A tryptophan at the very end of the chain is the most distinctive residue of this site on ribosome maturation factor RimP, from a Marinimicrobia bacterium. The binder is a helical miniprotein of 83 residues. Every structure and every verdict on binding here is computed rather than measured.

Target sequence: MVDEERVKEIIKGVVEYNRCYLLSVEFKYHSSNKVYIKVIADSMTGIDLRTLTEITKILRDDVEFNEAVQLDYELEVSSPGVNWPLKERRDFVKHVGRELEIYHFIDSESSPVCGRLVEVGEDGIVLKTKKSGEKHFAYNEIDYGRVVLKW

Starting binder: MKKEELKEKMKEEFKKYEDKLSVEELEFIIEANKEVLKLFGENPDLEEIVKSKKEEFVEKFGENPYADEFFEIMKELVKNALQ

Modelled complex:
Amino acid sequence: MVDEERVKEIIKGVVEYNRCYLLSVEFKYHSSNKVYIKVIADSMTGIDLRTLTEITKILRDDVEFNEAVQLDYELEVSSPGVNWPLKERRDFVKHVGRELEIYHFIDSESSPVCGRLVEVGEDGIVLKTKKSGEKHFAYNEIDYGRVVLKW
Amino acid sequence: MKKEELKEKMKEEFKKYEDKLSVEELEFIIEANKEVLKLFGENPDLEEIVKSKKEEFVEKFGENPYADEFFEIMKELVKNALQ
């Protein structure tokens, strides 16, 4: 059986050594002897393929990683897509200038509030909306944000 | 074929890849599709433009089998729209 806690610790260490942060690790068992491991990582400026490839190579060569998995495995390391929920400061930083939907806990406002992310600060974010000007959200008011890509 | 019909087919196929690619990769693909649509009907070699956009994608992001699939679909959509 895979020691998932130990595997996650090793993955986190490698990701952070490469100046990135770990978003998730998912294990899918295909049979009694094979596992698919999907790692989602990001950086505050956006993680590129070179960095994803380097993390993958380091993990495949890591003795402790391979000993912790002990099964045949497929390893995928990727960045988050458009549906990945944005919750904390580091999630928003790379998205300045992008259109977001913010689902929130503010009773007087309907969810989501849609607008362009113009500022990411220590205490919250600022969206520029078409109808109401700038809207401020403290991080604790945000359920999650989502990137909107427009054609 | 009409430009609007091509756009709708591109959007339909693009949705199949929203969970397969990063935000940065998806942004690139949308901009590539917009460029192809802008040039539609202006007598350029649109298939060559699609090929060029795939090469730019690979240079910027590396090889990606989902992106490769999408660019092949885009090439076929352009080819069919010109008939």
């Amino acid at each position: 059986m895979v020691d998932e806690e130990r595997v996650k610790e090793i993955i986190k260490g490698v990701v952070e050594y490469n100046r990135c942060y770990l978003l998730s690790v998912e294990f899918k068992y295909h049979s009694s002897n094979k596992v698919y491991i999907k790692v989602i990582a990001d950086s505050m400026t956006g993680i590129d393929l070179r960095t994803l490839t380097e993390i993958t190579k380091i993990l495949r060569d890591d003795v402790e990683f391979n000993e912790a998995v002990q099964l045949d495995y497929e390893l995928e390391v990727s960045s988050p897509g458009v549906n990945w929920p944005l919750k904390e400061r580091r999630d928003f930083v790379k998205h300045v200038g992008r259109e977001l939907e913010i689902y929130h806990f503010i009773d007087s406002e309907s969810s989501p509030v849609c607008g362009r992310l113009v500022e990411v600060g220590e205490d919250g974010i600022v969206l520029k909306t078409k109808k109401s000007g700038e809207k401020h959200f403290a991080y604790n008011e945000i359920d999650y944000g989502r990137v909107v890509l427009k054609w | 074929m009409k430009k609007e019909e091509l756009k709708e087919k591109m959007k339909e196929e693009f949705k199949k890849y929203e969970d397969k690619l990063s935000v940065e990769e998806l942004e690139f693909i949308i901009e590539a599709n917009k460029e192809v649509l802008k040039l539609f009907g202006e007598n350029p070699d649109l298939e060559e433009i699609v090929k060029s956009k795939k090469e730019e994608f690979v240079e910027k992001f590396g090889e990606n089998p989902y992106a490769d699939e999408f660019f092949e679909i885009m090439k076929e959509l352009v080819k069919n729209a010109l008939q």

The binder's first two helices surround that tryptophan, Trp151, using Met10, Lys11, Phe14, Ile30, Asn33 and Lys34. Each variant is compared with the parent sequence, meaning the best design so far.

Would the variant with F14H and N33K outcompete the parent sequence? No, it is predicted to lose. Both new side chains still touch the target's Trp151, and His14 adds a hydrogen bond, but the binder's Lys34 loses contact. Greater polarity may suit the large indole ring poorly, though either replacement could be responsible.

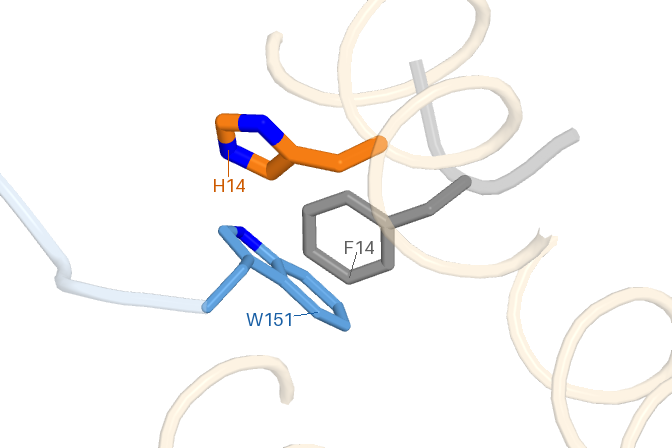
F14H beside the target's Trp151, with the old side chain gray, the new one orange and the target blue. Each close-up shows one of several predicted models, with close polar atoms joined by dashes; the discussion ignores those that don't recur across predictions.

Would L21F with L26R count as affinity-maturing? No, predicted affinity erodes sharply. The binder's Leu26, in helix 2, lies against the target's Val82 and Leu149, while loop residue Leu21 only grazes Gly81. The variant cannot be placed reliably, perhaps because a long, charged arginine fits badly on that nonpolar patch.

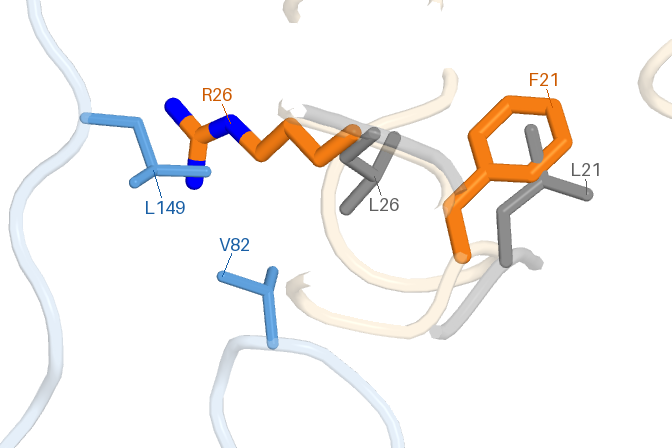
L26R and L21F, with the target's Val82 and Leu149.

What happens to binding when the binder carries K11I and D19N? It is predicted to stay level. In helix 1, Ile11 rests on the target's Trp151 as lysine did, and Asn19 keeps the hydrogen bond to the target's Asn83. Neither contact seems to need a charge.

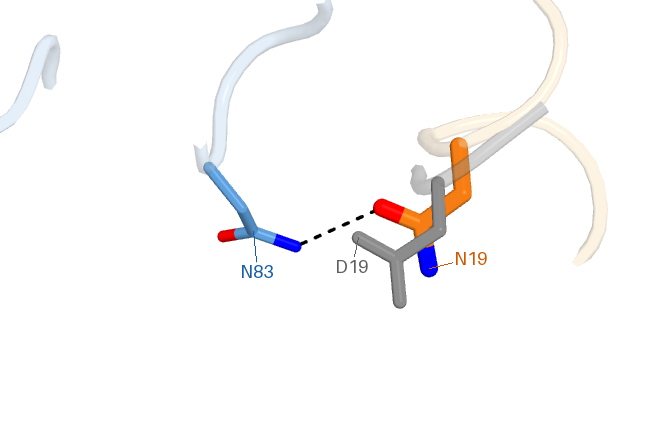
D19N, with the target's Asn83.

Do I30W and K34Y compromise binding? Yes, according to the prediction. In helix 2, Ile30 touches both Leu149 and Trp151 of the target, whereas Trp30 reaches only Trp151. Tyr34 makes no lasting contact, and the binder's Met10 and Asn33 also leave Trp151. The added rings may crowd this corner.

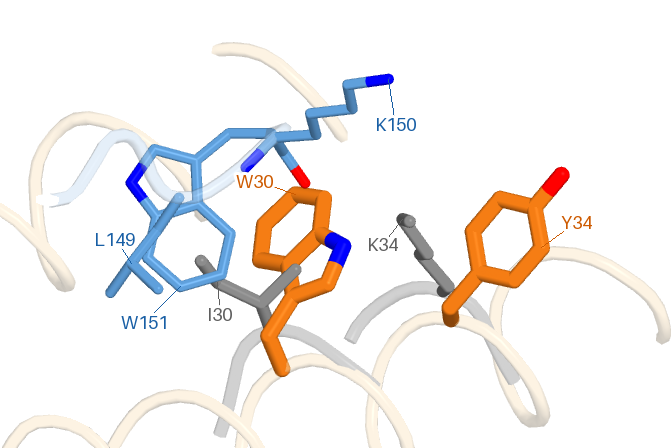
I30W and K34Y, with the target's Leu149, Lys150 and Trp151.

Which way does affinity move with K11R and E27M? Downward, in the model. Arg11 still meets the target's Trp151. In helix 2, Met27 keeps glutamate's packing on the target's Arg98 and Leu149 but cannot form its salt bridge to Arg98. The binder's Glu24 picks up that arginine, apparently without making up the loss.

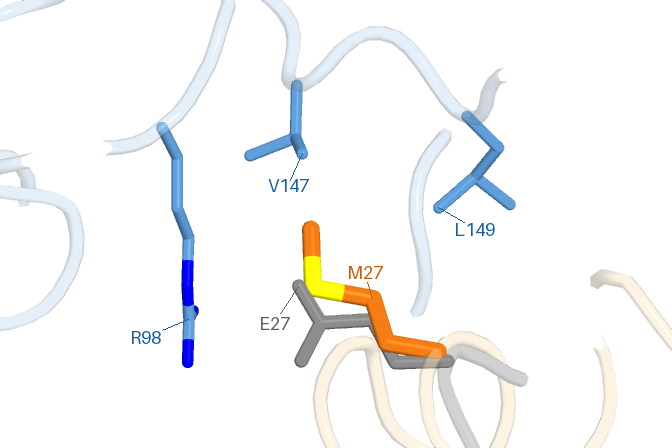
E27M, with the target's Arg98, Val147 and Leu149.

True or false: V23A with E27Q would boost affinity? False; predicted affinity falls steeply. The binder's Val23, at the start of helix 2, nestles among the target's Gly81, Val82, His95, Arg98 and Val147. Shrinking it while neutralizing Glu27 plausibly removes two anchors at once, and no dependable bound arrangement emerges.

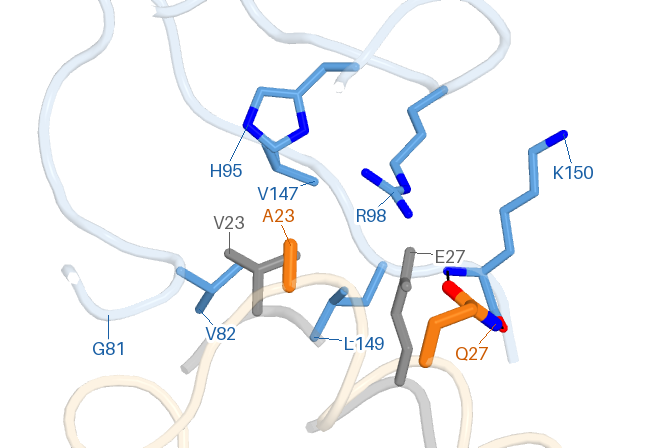
V23A and E27Q, with target residues including Val82, His95, Arg98 and Leu149.

Would a binder with V23S and E24D beat the parent sequence? No, it is expected to lose badly. Serine puts a small polar group where valine fills a pocket, and aspartate shortens the side chain that pairs with the target's Lys94. The model finds no convincing complex, so these explanations remain inferences.

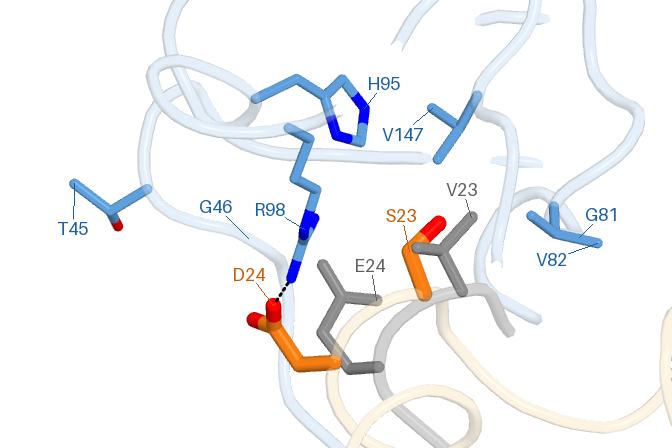
V23S and E24D, with target residues including Val82, His95, Arg98 and Val147.

Do M10F and F61Y mature affinity? No, computed affinity stays flat. Phe10 takes over methionine's contact with the target's Trp151, so either nonpolar shape seems acceptable. In helix 3, Tyr61 only brushes the target's Leu49, just as phenylalanine does.

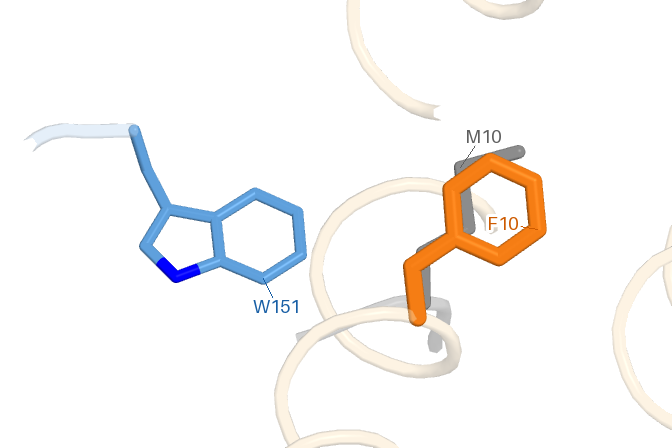
M10F, with the target's Trp151.

What becomes of binding with L21R and E27N? It is predicted to deteriorate. Arg21 stays at the fringe, near the target's Gly81. Short, neutral Asn27 scarcely reaches the target's Arg98 and Leu149, and the lost salt bridge is a likely cost. The binder's Leu26 also slips off Val82.

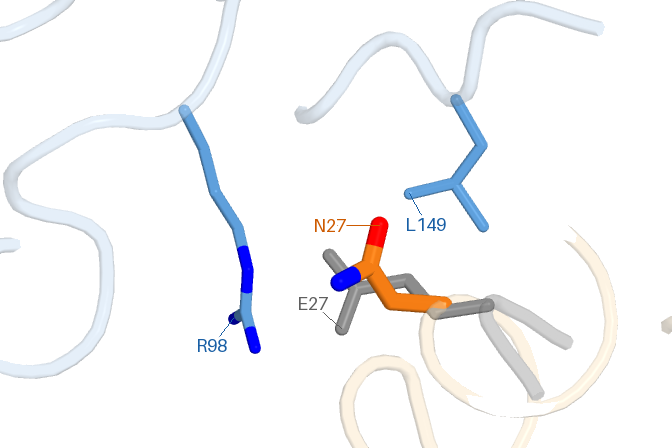
E27N, with the target's Arg98 and Leu149.

Is binding compromised by D19H and F61L? Yes, it is modelled as weaker. His19 preserves the hydrogen bond to the target's Asn83, Leu61 gives up a marginal touch on Leu49, and the binder's Val23 leaves Gly81. These small shifts do not clearly explain the decline.

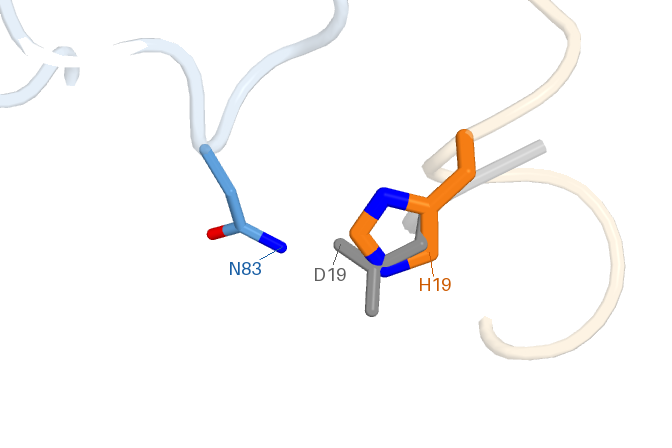
D19H, with the target's Asn83.

In which direction do I30V and V50I move affinity? Upward, the prediction says. The smaller Val30 still touches the target's Leu149 and Trp151, and the binder's Lys7 joins the group around Trp151, although Leu26 leaves Leu149. Position 50, in helix 3, has no persistent target contact either way. Trimming position 30 may let the helices settle around the tryptophan, but neither replacement is tested alone. Both enter the parent sequence.

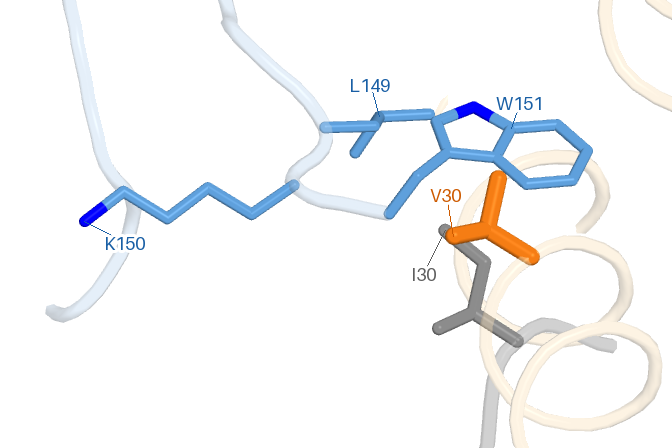
I30V, with the target's Leu149, Lys150 and Trp151.

Is it true that S22E with V23L raises affinity? No, predicted affinity drops. Glu22, in the loop, gains a hydrogen bond to the target's Ser79. Leu23, however, keeps only Val82 and Arg98 of valine's partners and loses a backbone hydrogen bond to the target's Pro80. Leucine may be too long to seat in this pocket.

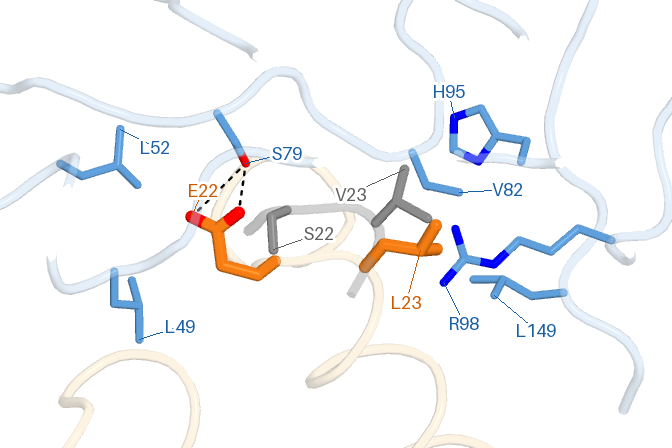
V23L and S22E, with target residues including Ser79, Val82, His95 and Arg98.

Would the variant with V23A and Y66R outcompete the parent sequence? No, it would plausibly lose. In helix 4, Arg66 gains a salt bridge to the target's Glu76 and a hydrogen bond to Ser78, but Ala23 only skims the pocket that valine fills. New polar contacts elsewhere apparently cannot repay that loss.

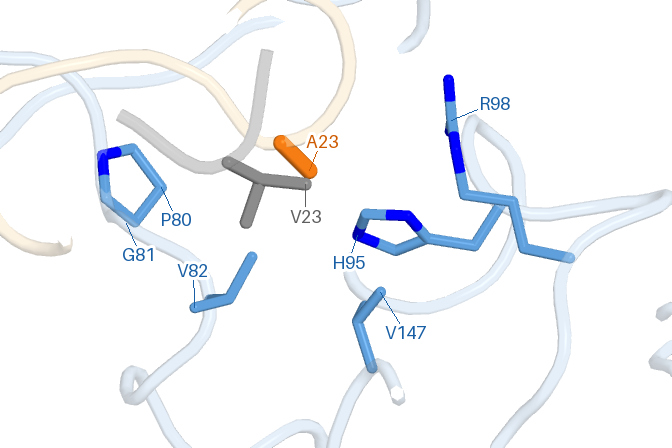
V23A, with target residues including Pro80, Val82, His95 and Val147.

Would D19M with L26A be an affinity-maturing change? No, modelled affinity holds steady. Met19 gives up hydrogen bonds to the target's Lys38 and Asn83, and Ala26 touches Leu149 instead of Val82. Meanwhile, the backbone of the binder's Leu21 gains a hydrogen bond to Val82. Losses and gains may cancel, and a large side chain at 26 looks dispensable.

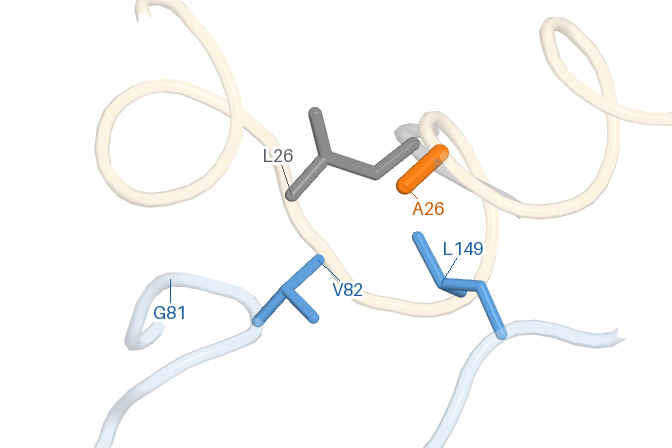
L26A, with the target's Gly81, Val82 and Leu149.

How does binding respond to S22T and E31D? It probably deteriorates, by the model's account. Thr22 lies against the target's Ser79 as serine does, and position 31, in helix 2, makes no stable target contact with either acid. The contacts leave this result unexplained.

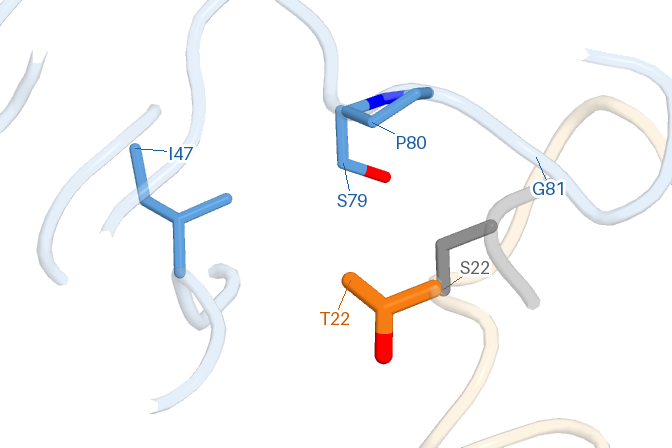
S22T, with the target's Ile47, Ser79, Pro80 and Gly81.

Do L21F and E27G harm binding? Yes, the predicted damage is severe. Phe21 remains peripheral at the target's Gly81, while Gly27 has no side chain to pair with Arg98, and the binder's Asp19 loses its bond to Asn83. The missing salt bridge is a likely cause, though both variants containing Phe21 fare very poorly.

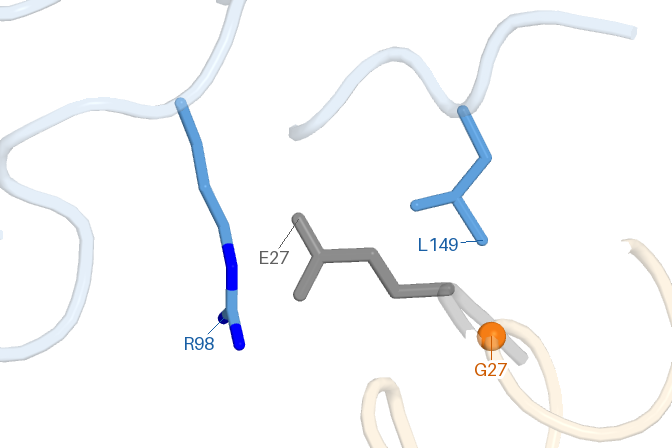
E27G, with the target's Arg98 and Leu149.

Where does affinity go with E24P and L26G? Upward, as computed. Pro24 abandons the salt bridge to the target's Lys94, and Gly26 only lightly touches Val82 and Leu149. The binder's Val23 loses its backbone bond to Pro80, but Glu18 and Leu21 both gain backbone hydrogen bonds to Val82. Removing leucine may let the loop approach more closely, and proline often suits a helix's first turn, although the credit cannot be divided. Both replacements join the parent sequence.

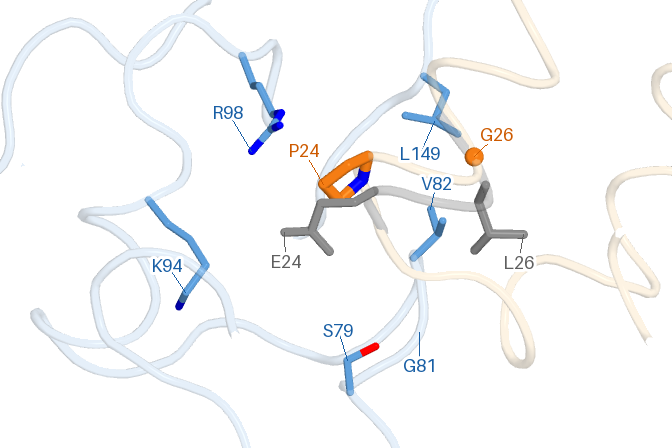
E24P and L26G, with target residues including Val82, Lys94, Arg98 and Leu149.

True or false: S22W with P24E would boost affinity? False; predicted affinity plunges. Trp22 reaches the target's Leu49, Leu52 and Ser79 and hydrogen-bonds to Ser78, while Glu24 returns without its salt bridge to Lys94. Despite the added contacts, a bulky ring may strain the loop, or losing proline may loosen the helix start.

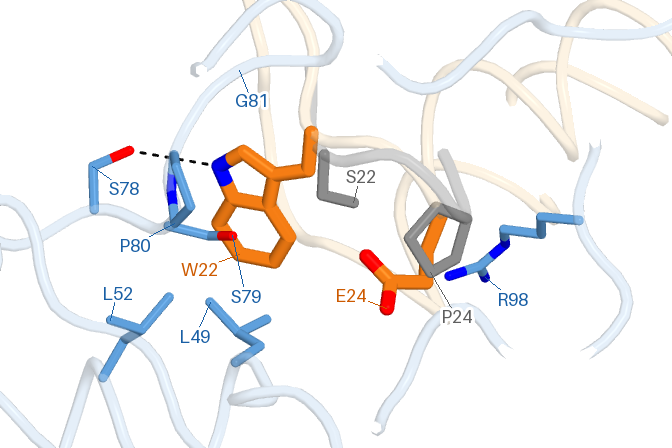
S22W and P24E, with target residues including Leu49, Leu52, Ser79 and Arg98.

The best design overall carries E24P, L26G, I30V and V50I. It is predicted to bind far better than the starting binder, with a confidently modelled interface.

Final binder: MKKEELKEKMKEEFKKYEDKLSVPEGEFIVEANKEVLKLFGENPDLEEIIKSKKEEFVEKFGENPYADEFFEIMKELVKNALQ

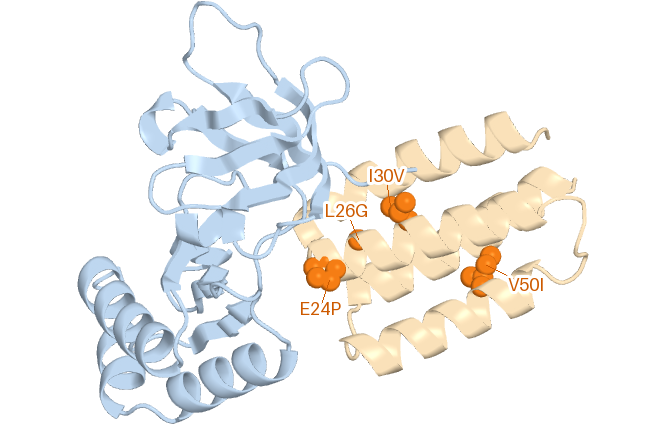
The final complex, with the target pale blue, the binder pale orange and the side chains that differ from the start as orange spheres.

For this target, the predictions favor a binder that encloses Trp151 with nonpolar surfaces from positions 7, 10, 11, 14, 30, 33 and 34, with phenylalanine at 14 and a compact valine at 30. They favor Val23 in the pocket formed by the target's Val82, His95, Arg98 and Val147, and Glu27 paired with Arg98, since every variant altering either position does worse. They also favor Ser22, Pro24 and a tiny residue at 26, with the backbone at 18 and 21 bonded to the target's Val82. Although every replacement is tested in a pair, the pattern argues against resizing position 23, neutralizing 27, adding bulk at 22, 26 or 30, and trading central contacts for new ones at the edge.